The target is a GIY-YIG nuclease family protein from Streptomyces.

Target sequence: MVDIHTARTALYRLYDAEGVLLYVGITNMPNVRFATHRSKPWWKQVLRKEIEWFDTRQPAAEAEVLAIRNEQPLYNVTNSPWRSPAAES

Starting binder sequence: SPMATLLYVLAVLVLILAKGGKNPKALAFVRRTLEENVRKYMPPGKARKYEKRIKELEGKSPKEQHAALLDILDEVMNEAEAEQEAEAQ

The two are predicted to dock like this:
Amino acid sequence: MVDIHTARTALYRLYDAEGVLLYVGITNMPNVRFATHRSKPWWKQVLRKEIEWFDTRQPAAEAEVLAIRNEQPLYNVTNSPWRSPAAES
Amino acid sequence: SPMATLLYVLAVLVLILAKGGKNPKALAFVRRTLEENVRKYMPPGKARKYEKRIKELEGKSPKEQHAALLDILDEVMNEAEAEQEAEAQ
């Protein structure tokens, strides 16, 4: 079942088997967004997903910027040819 | 709202790709439906950019189309989520 949370925004963190942070993003539809990431070469490394819900997008976006800066996820890139939203922060 | 409608359609298209894999009928349906919906709901400049990327896929392998469509869906969903938040303000 598609679960659309249009009023709330999730901040998600994706980790590998060793606990290394691979990717950080925000979305109101985590299950759908994870499905879009299946095309990424690094997706096969993902073992654990952590989700934090925010009531609105702005605080989630601020937390995303801080997480990328402070926690250094491996695969968040600013010039991806696919123009990942997290890479545009 | 227009962005909520667009987001719902995008989510359905992602799930079709997840279930149908690289099935040519599923790929054609997703290309066509995504073209129609970006044209209908997005600003003309952005719509034209996405339409071009989608049309360029028609000659590509099923594997290439599947990956590219997931990337395009990811980008459009992020833009629609951001626009939906702006509309709510």
């Amino acid at each position: 079942m598609v679960d659309i949370h249009t009023a709330r925004t999730a901040l998600y963190r994706l980790y590998d088997a060793e606990g290394v942070l691979l990717y950080v993003g925000i979305t109101n539809m985590p299950n759908v967004r994870f499905a879009t990431h299946r095309s990424k070469p690094w997706w096969k490394q993902v073992l654990r997903k952590e989700i934090e819900w925010f009531d609105t997008r702005q605080p989630a976006a601020e937390a995303e910027v801080l997480a990328i800066r402070n926690e250094q996820p491996l695969y968040n890139v600013t010039n991806s040819p696919w123009r990942s939203p997290a890479a545009e922060s | 709202s227009p962005m909520a409608t667009l987001l719902y359609v995008l989510a359905v298209l992602v799930l079709i790709l997840a279930k149908g894999g690289k099935n040519p009928k599923a790929l054609a349906f997703v290309r066509r439906t995504l073209e129609e919906n970006v044209r209908k709901y997005m600003p003309p400049g952005k719509a034209r950019k996405y339409e071009k990327r989608i049309k360029e896929l028609e000659g590509k392998s099923p594997k290439e189309q599947h990956a590219a469509l997931l990337d395009i869906l990811d980008e459009v969903m992020n833009e629609a989520e951001a626009e939906q938040e702006a509309e709510a303000q």

Every structure and every effect on binding described here is predicted by computation, not measured.

## Round 1: D71M

The swap D71M, in the binder's fourth helix, lowers predicted affinity. In the starting design, D71 hydrogen-bonds to target S39 and forms a salt bridge with target K40. Methionine has no charge to pair with the lysine, which may be why the variant cannot be placed reliably on the target. The starting design remains the template for further swaps.

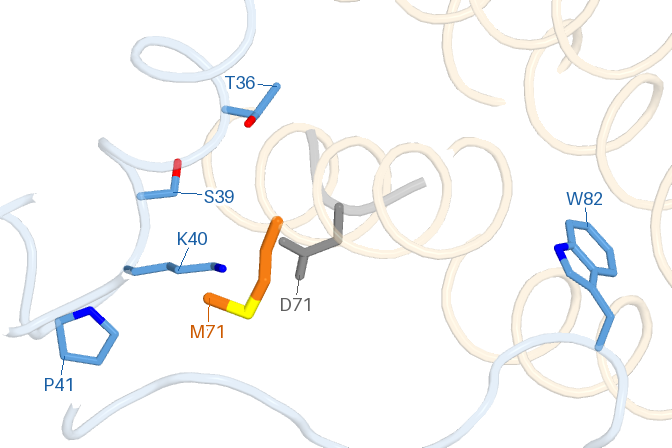
D71M beside target S39 and K40, with the old side chain in gray, the new one in orange and target residues in blue. In every panel, a dashed line is a polar contact in that particular model; a bond that most other predictions lack is treated as absent in the text.

## Round 2: A11Y

With A11Y, in the first helix, predicted affinity is about the same. The alanine rests against target V32, and the larger tyrosine reaches target M29 as well. Elsewhere, binder V14 loses contact with target A35, and binder E81 loses its salt bridge to target R33. The gain and the losses may cancel, and the template keeps A11.

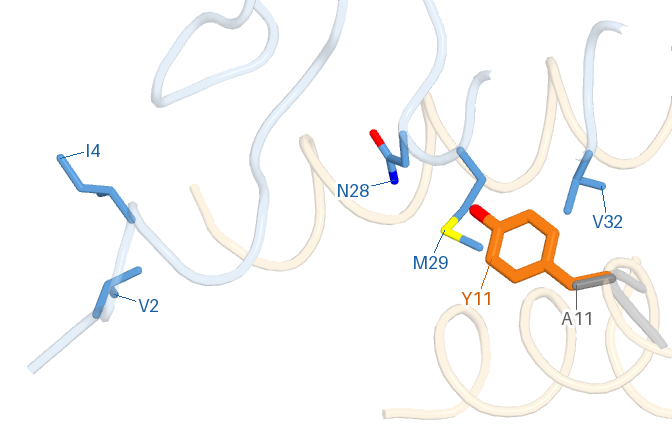
A11Y with target N28, M29 and V32.

## Round 3: M77L/A82V/E85D

The calculation favors M77L/A82V/E85D, which becomes the template. All three positions lie in the fourth helix. Binder M77 sits against target V32, whereas L77 only grazes target M29, V32, R33 and T36. Both before and after, position 82 brushes target R57 and position 85 lies against it. These contacts do not explain the gain, and no single swap can take the credit.

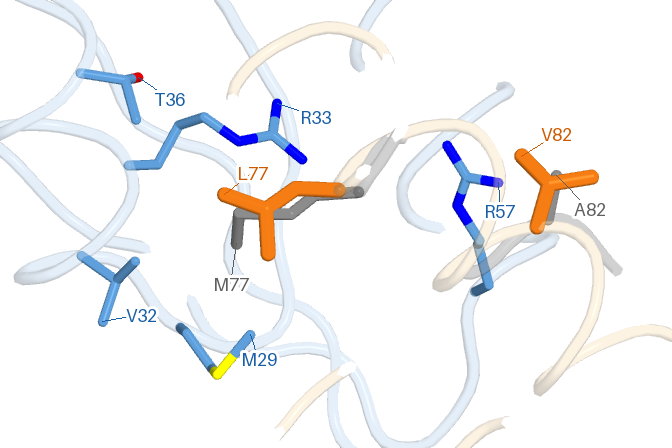
M77L and A82V with target M29, V32, R33, T36 and R57.

## Round 4: E81H

Predicted affinity is far lower with E81H. In the template, E81 reaches from the fourth helix to nestle against target T27 and N28, hydrogen-bonding to T27 and to the backbone of N28. It also forms a salt bridge with target R33. A histidine ring probably cannot reproduce the carboxylate's charge and geometry, and the variant has no dependable bound structure. E81 stays.

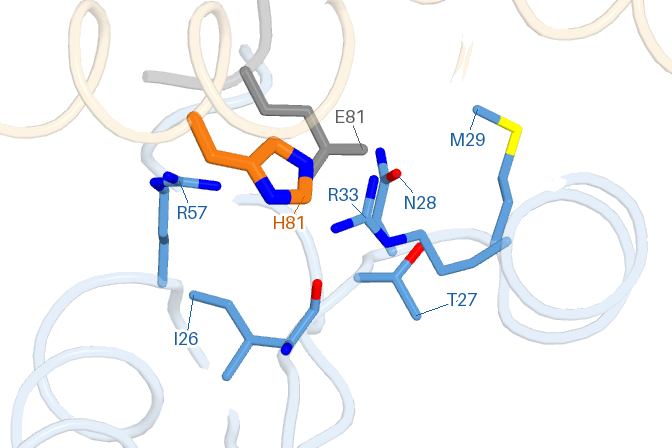
E81H among target T27, N28, R33 and R57.

## Round 5: D71E/D74E/L77D

D71E/D74E/L77D is strongly disfavored by the calculation and is dropped. Binder D71 normally engages target S39 and K40, while binder D74 pairs with target R33 and hydrogen-bonds to target T36. Glutamates preserve the charges but extend their reach, and L77D puts an acid near the nonpolar target residues M29 and V32. Either kind of change could hurt, but the variant's placement is too uncertain to show new contacts.

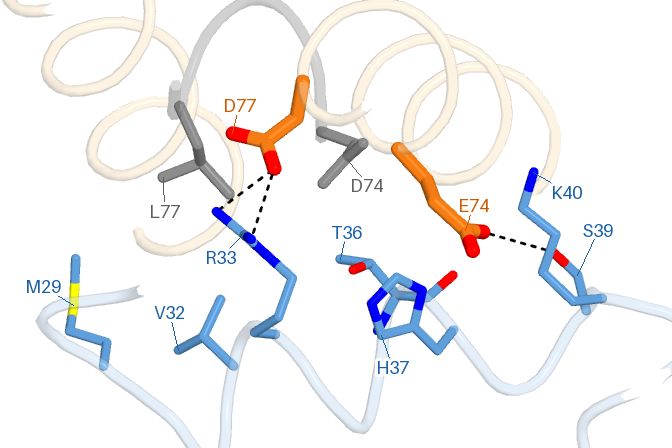
D74E and L77D facing target M29, V32, R33, T36 and K40.

## Round 6: A67P/L77E/E81F

A67P/L77E/E81F gives a much lower predicted affinity, so the template stands. No convincing complex emerges. Phenylalanine cannot supply the polar bonds of binder E81, and L77E again brings charge close to target V32. Binder A67 only skims target S39, but a proline there could disturb the fourth helix. The three effects cannot be separated.

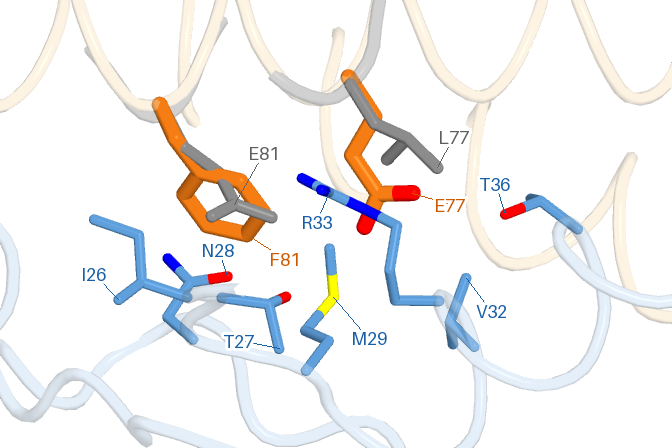
E81F and L77E, laid onto the earlier design's pose, with target T27, N28, V32 and R33.

## Round 7: N78P

With N78P, predicted affinity is higher, and the swap joins the template. The asparagine's hydrogen bond to target R57 disappears, leaving a proline in only faint contact with target R33 and R57. Nearby, binder D74 gains a hydrogen bond to target H37 and a salt bridge to target K40, and binder L77 settles against target R33. Contacts are lost between binder L70 and target T36, binder E81 and target R33, and binder Q84 and target N28.

Proline usually strains a helix because it lacks a backbone NH. Here it may adjust the fourth helix in a way that seats D74 better.

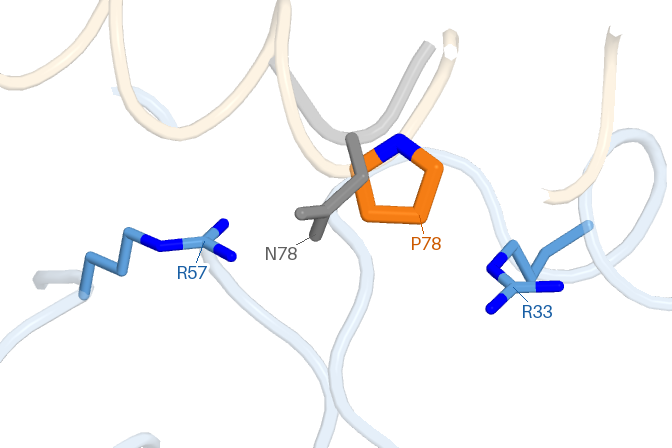
N78P next to target R33 and R57.

## Round 8: A18G/L70K/D85S

The calculation strongly disfavors A18G/L70K/D85S, and none of the swaps is kept. In the template, A18 lies just within reach of target A35 and R38, L70 leans on target S39, and D85 lies along target R57. How the variant would sit is unclear. Glycine may loosen the first helix, while the other swaps make the binder more positive opposite a site rich in basic residues.

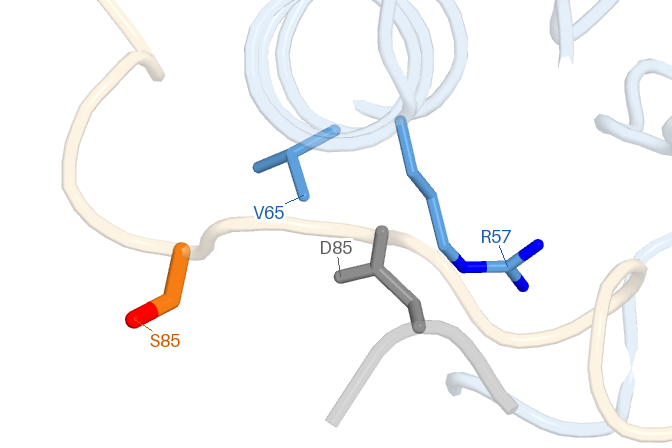
D85S, overlaid on the earlier design's pose, with target R57 and V65.

## Round 9: D74Q

D74Q sharply lowers predicted affinity. Binder D74 now forms salt bridges with target R33 and K40 and hydrogen bonds with target T36 and H37. Glutamine can still hydrogen-bond, but it is longer and neutral, and the calculation finds no trustworthy arrangement for the variant. A compact negative charge seems to suit this spot, and the template retains it.

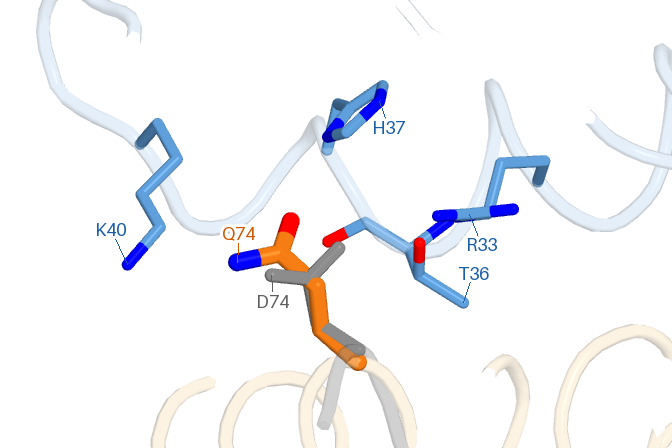
D74Q with target R33, T36, H37 and K40.

## Round 10: E75D

E75D is favored by the calculation and is carried forward. Neither acid at this fourth-helix position makes lasting contact with the target, so the effect is probably indirect. Binder L77 closes against target V32 and binder P78 against target R33, while binder L70 eases away from target S39. The shorter side chain may subtly alter how the helix sits, though the contacts do not show how.

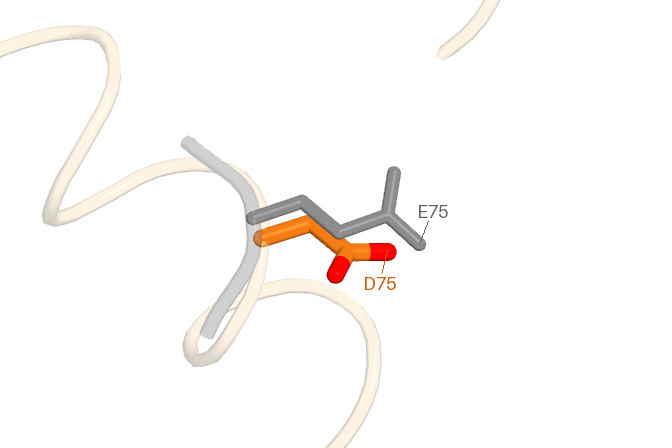
E75D, with no target residue close enough to be drawn.

## Round 11: L7T/L73Y/E81L

Predicted affinity falls far below the template's with L7T/L73Y/E81L, which is set aside. Binder L7 provides nonpolar contact with target M29, and threonine is smaller and more polar. Binder L73 has only glancing contact with target T36. Leucine at 81 cannot keep the hydrogen bonds to target T27 and N28 or the salt bridge, now with target R57. The variant has no reliable placement. Losing E81 could be enough, as round 4 suggests, but the other swaps may contribute.

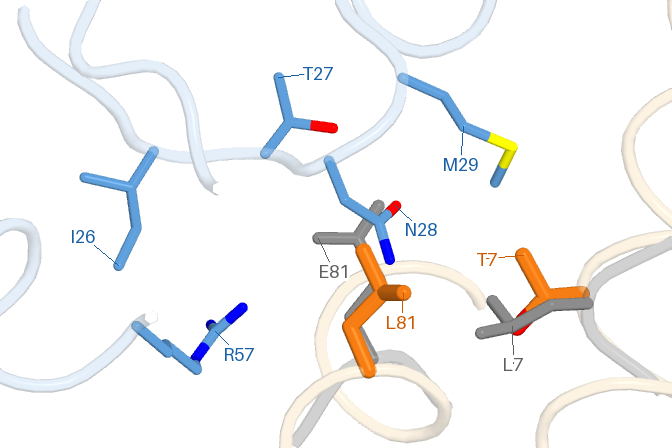
E81L and L7T, superimposed on the earlier design's pose, with target T27, N28, M29 and R57.

## Round 12: P78D

P78D is disfavored by the calculation, so the proline stays. Aspartate turns the proline's contact with target R33 into a salt bridge. Binder L70 also returns to target S39, while binder A11 loses a contact with target M29. A new charge pair is no guarantee of improvement: since proline outperforms both asparagine and aspartate here, its ring or its effect on the backbone may matter more than a polar bond.

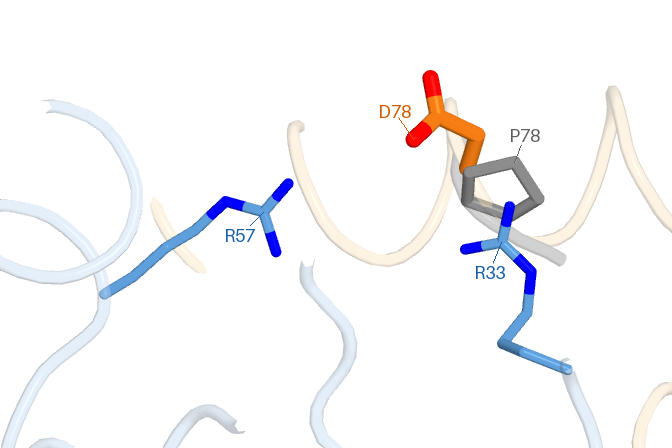
P78D beside target R33 and R57.

## Round 13: D74Q

D74Q, this time on the template carrying D75, again gives far lower predicted affinity. Here the modelled complex is clear enough to read. Glutamine touches target T36, H37 and K40, keeps the hydrogen bond to H37 and makes a backbone hydrogen bond with target R33. However, the salt bridges and the hydrogen bond to T36 are gone, and binder L77 pulls away from target V32 and R33. Neutral contacts apparently cannot replace the charge, and D74 is retained.

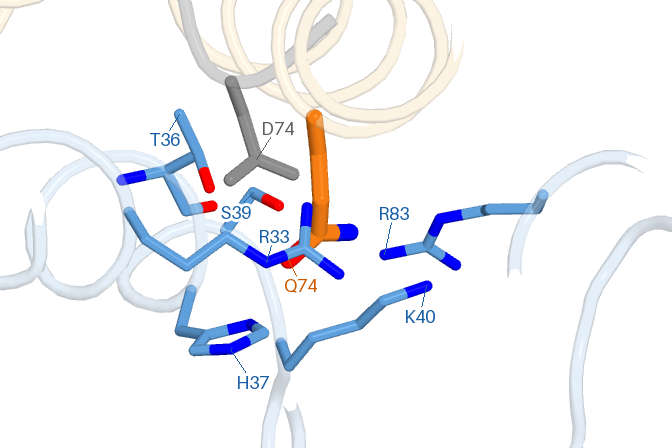
D74Q surrounded by target R33, T36, H37, S39 and K40.

## Round 14: L70M/D71L/L77M

For L70M/D71L/L77M, predicted affinity is lower, and the template is unchanged. Binder M70 lies more closely against target T36 and S39 than the leucine does. L71 still touches target S39 but gives up the hydrogen bond to it and the salt bridge to target K40. Binder M77 holds on to target V32 but not R33. Together with round 1, this suggests that nonpolar residues are poor substitutes for D71, although this round does not isolate that swap.

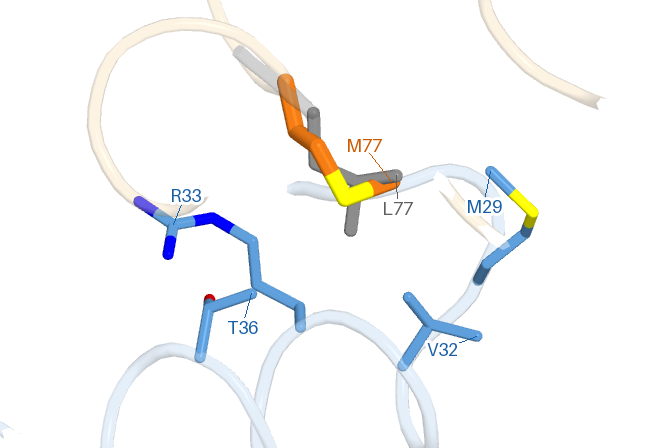
L77M with target M29, V32, R33 and T36.

## Round 15: L77M/V82E/D85E

L77M/V82E/D85E is heavily disfavored by the calculation and is not adopted. It restores the starting residues at 77 and 85 and adds an acid at 82. Methionine again meets target V32 without R33, and binder A11 loses touch with target M29. Position 82 still only brushes target R57, and position 85 still rests on it. Such modest differences do not account for so large a drop.

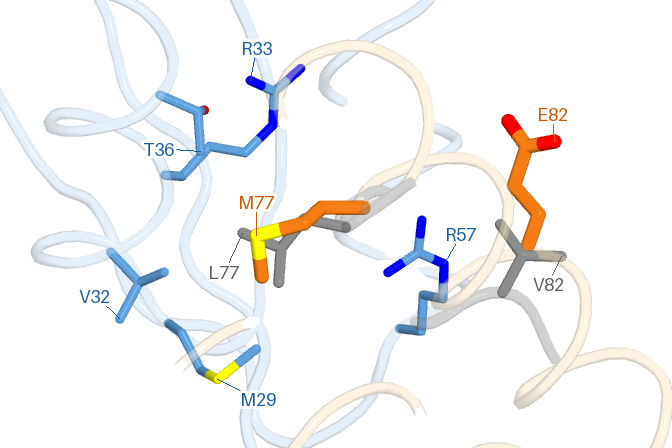
L77M and V82E with target M29, V32, R33 and R57.

## Round 16: A18L

A18L raises predicted affinity and enters the template. Where the first-helix alanine hardly reaches target A35 and R38, leucine fits against both, plausibly filling space beside the nonpolar stem of the arginine. Binder L77 shifts its contact from target R33 to T36, while binder A11 loses target M29 and binder V14 loses target A35. The added contacts appear to outweigh these losses.

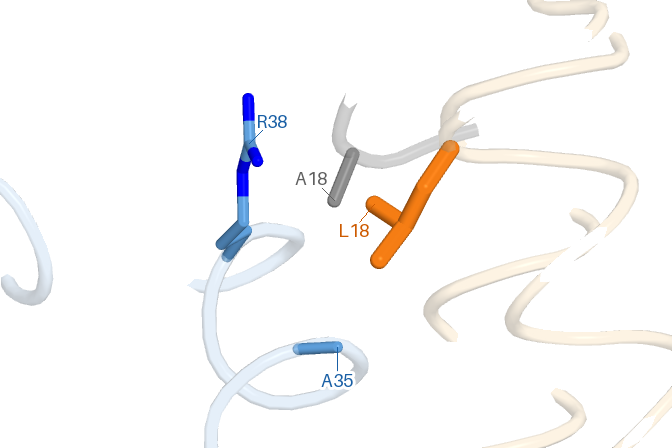
A18L beside target A35 and R38.

## The final design and what the target wants

The best design overall carries A18L/E75D/M77L/N78P/A82V/E85D, and its predicted affinity is far higher than that of the start. Its interface is modelled with confidence.

Final binder sequence: SPMATLLYVLAVLVLILLKGGKNPKALAFVRRTLEENVRKYMPPGKARKYEKRIKELEGKSPKEQHAALLDILDDVLPEAEVEQDAEAQ

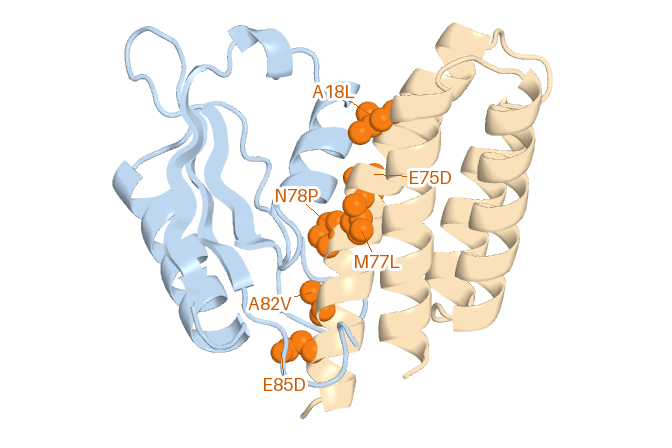
The whole final complex, with the target in pale blue, the binder in pale orange and side chains that differ from the start as orange spheres.

The predictions favor a row of acids along the binder's fourth helix. D71 engages target S39 and K40, D74 sits among target R33, T36, H37 and K40, and E81 links target T27, N28 and R57. Each single swap tried at these positions lowers predicted affinity, most severely at 74 and 81. Farther along, binder Q84 hydrogen-bonds to target N28 and binder D85 lies against target R57.

Beside the acids, the calculation favors a nonpolar surface: binder L7 on target M29, binder A11, V14 and L77 around target V32 and T36, and a leucine at 18 to reach target A35 and R38. Tyrosine at 11 brings no net gain. Proline at 78 and aspartate at 75 are also favored, possibly through the way they position the helix, so they may not transfer to another scaffold.

The predictions argue against removing the charge at 71, 74 or 81, and against trading P78 for an acid merely to add a salt bridge. Acids or methionine at 77 and lysine at 70 also appear in disfavored variants, though only alongside other swaps, so the case for avoiding them is less certain.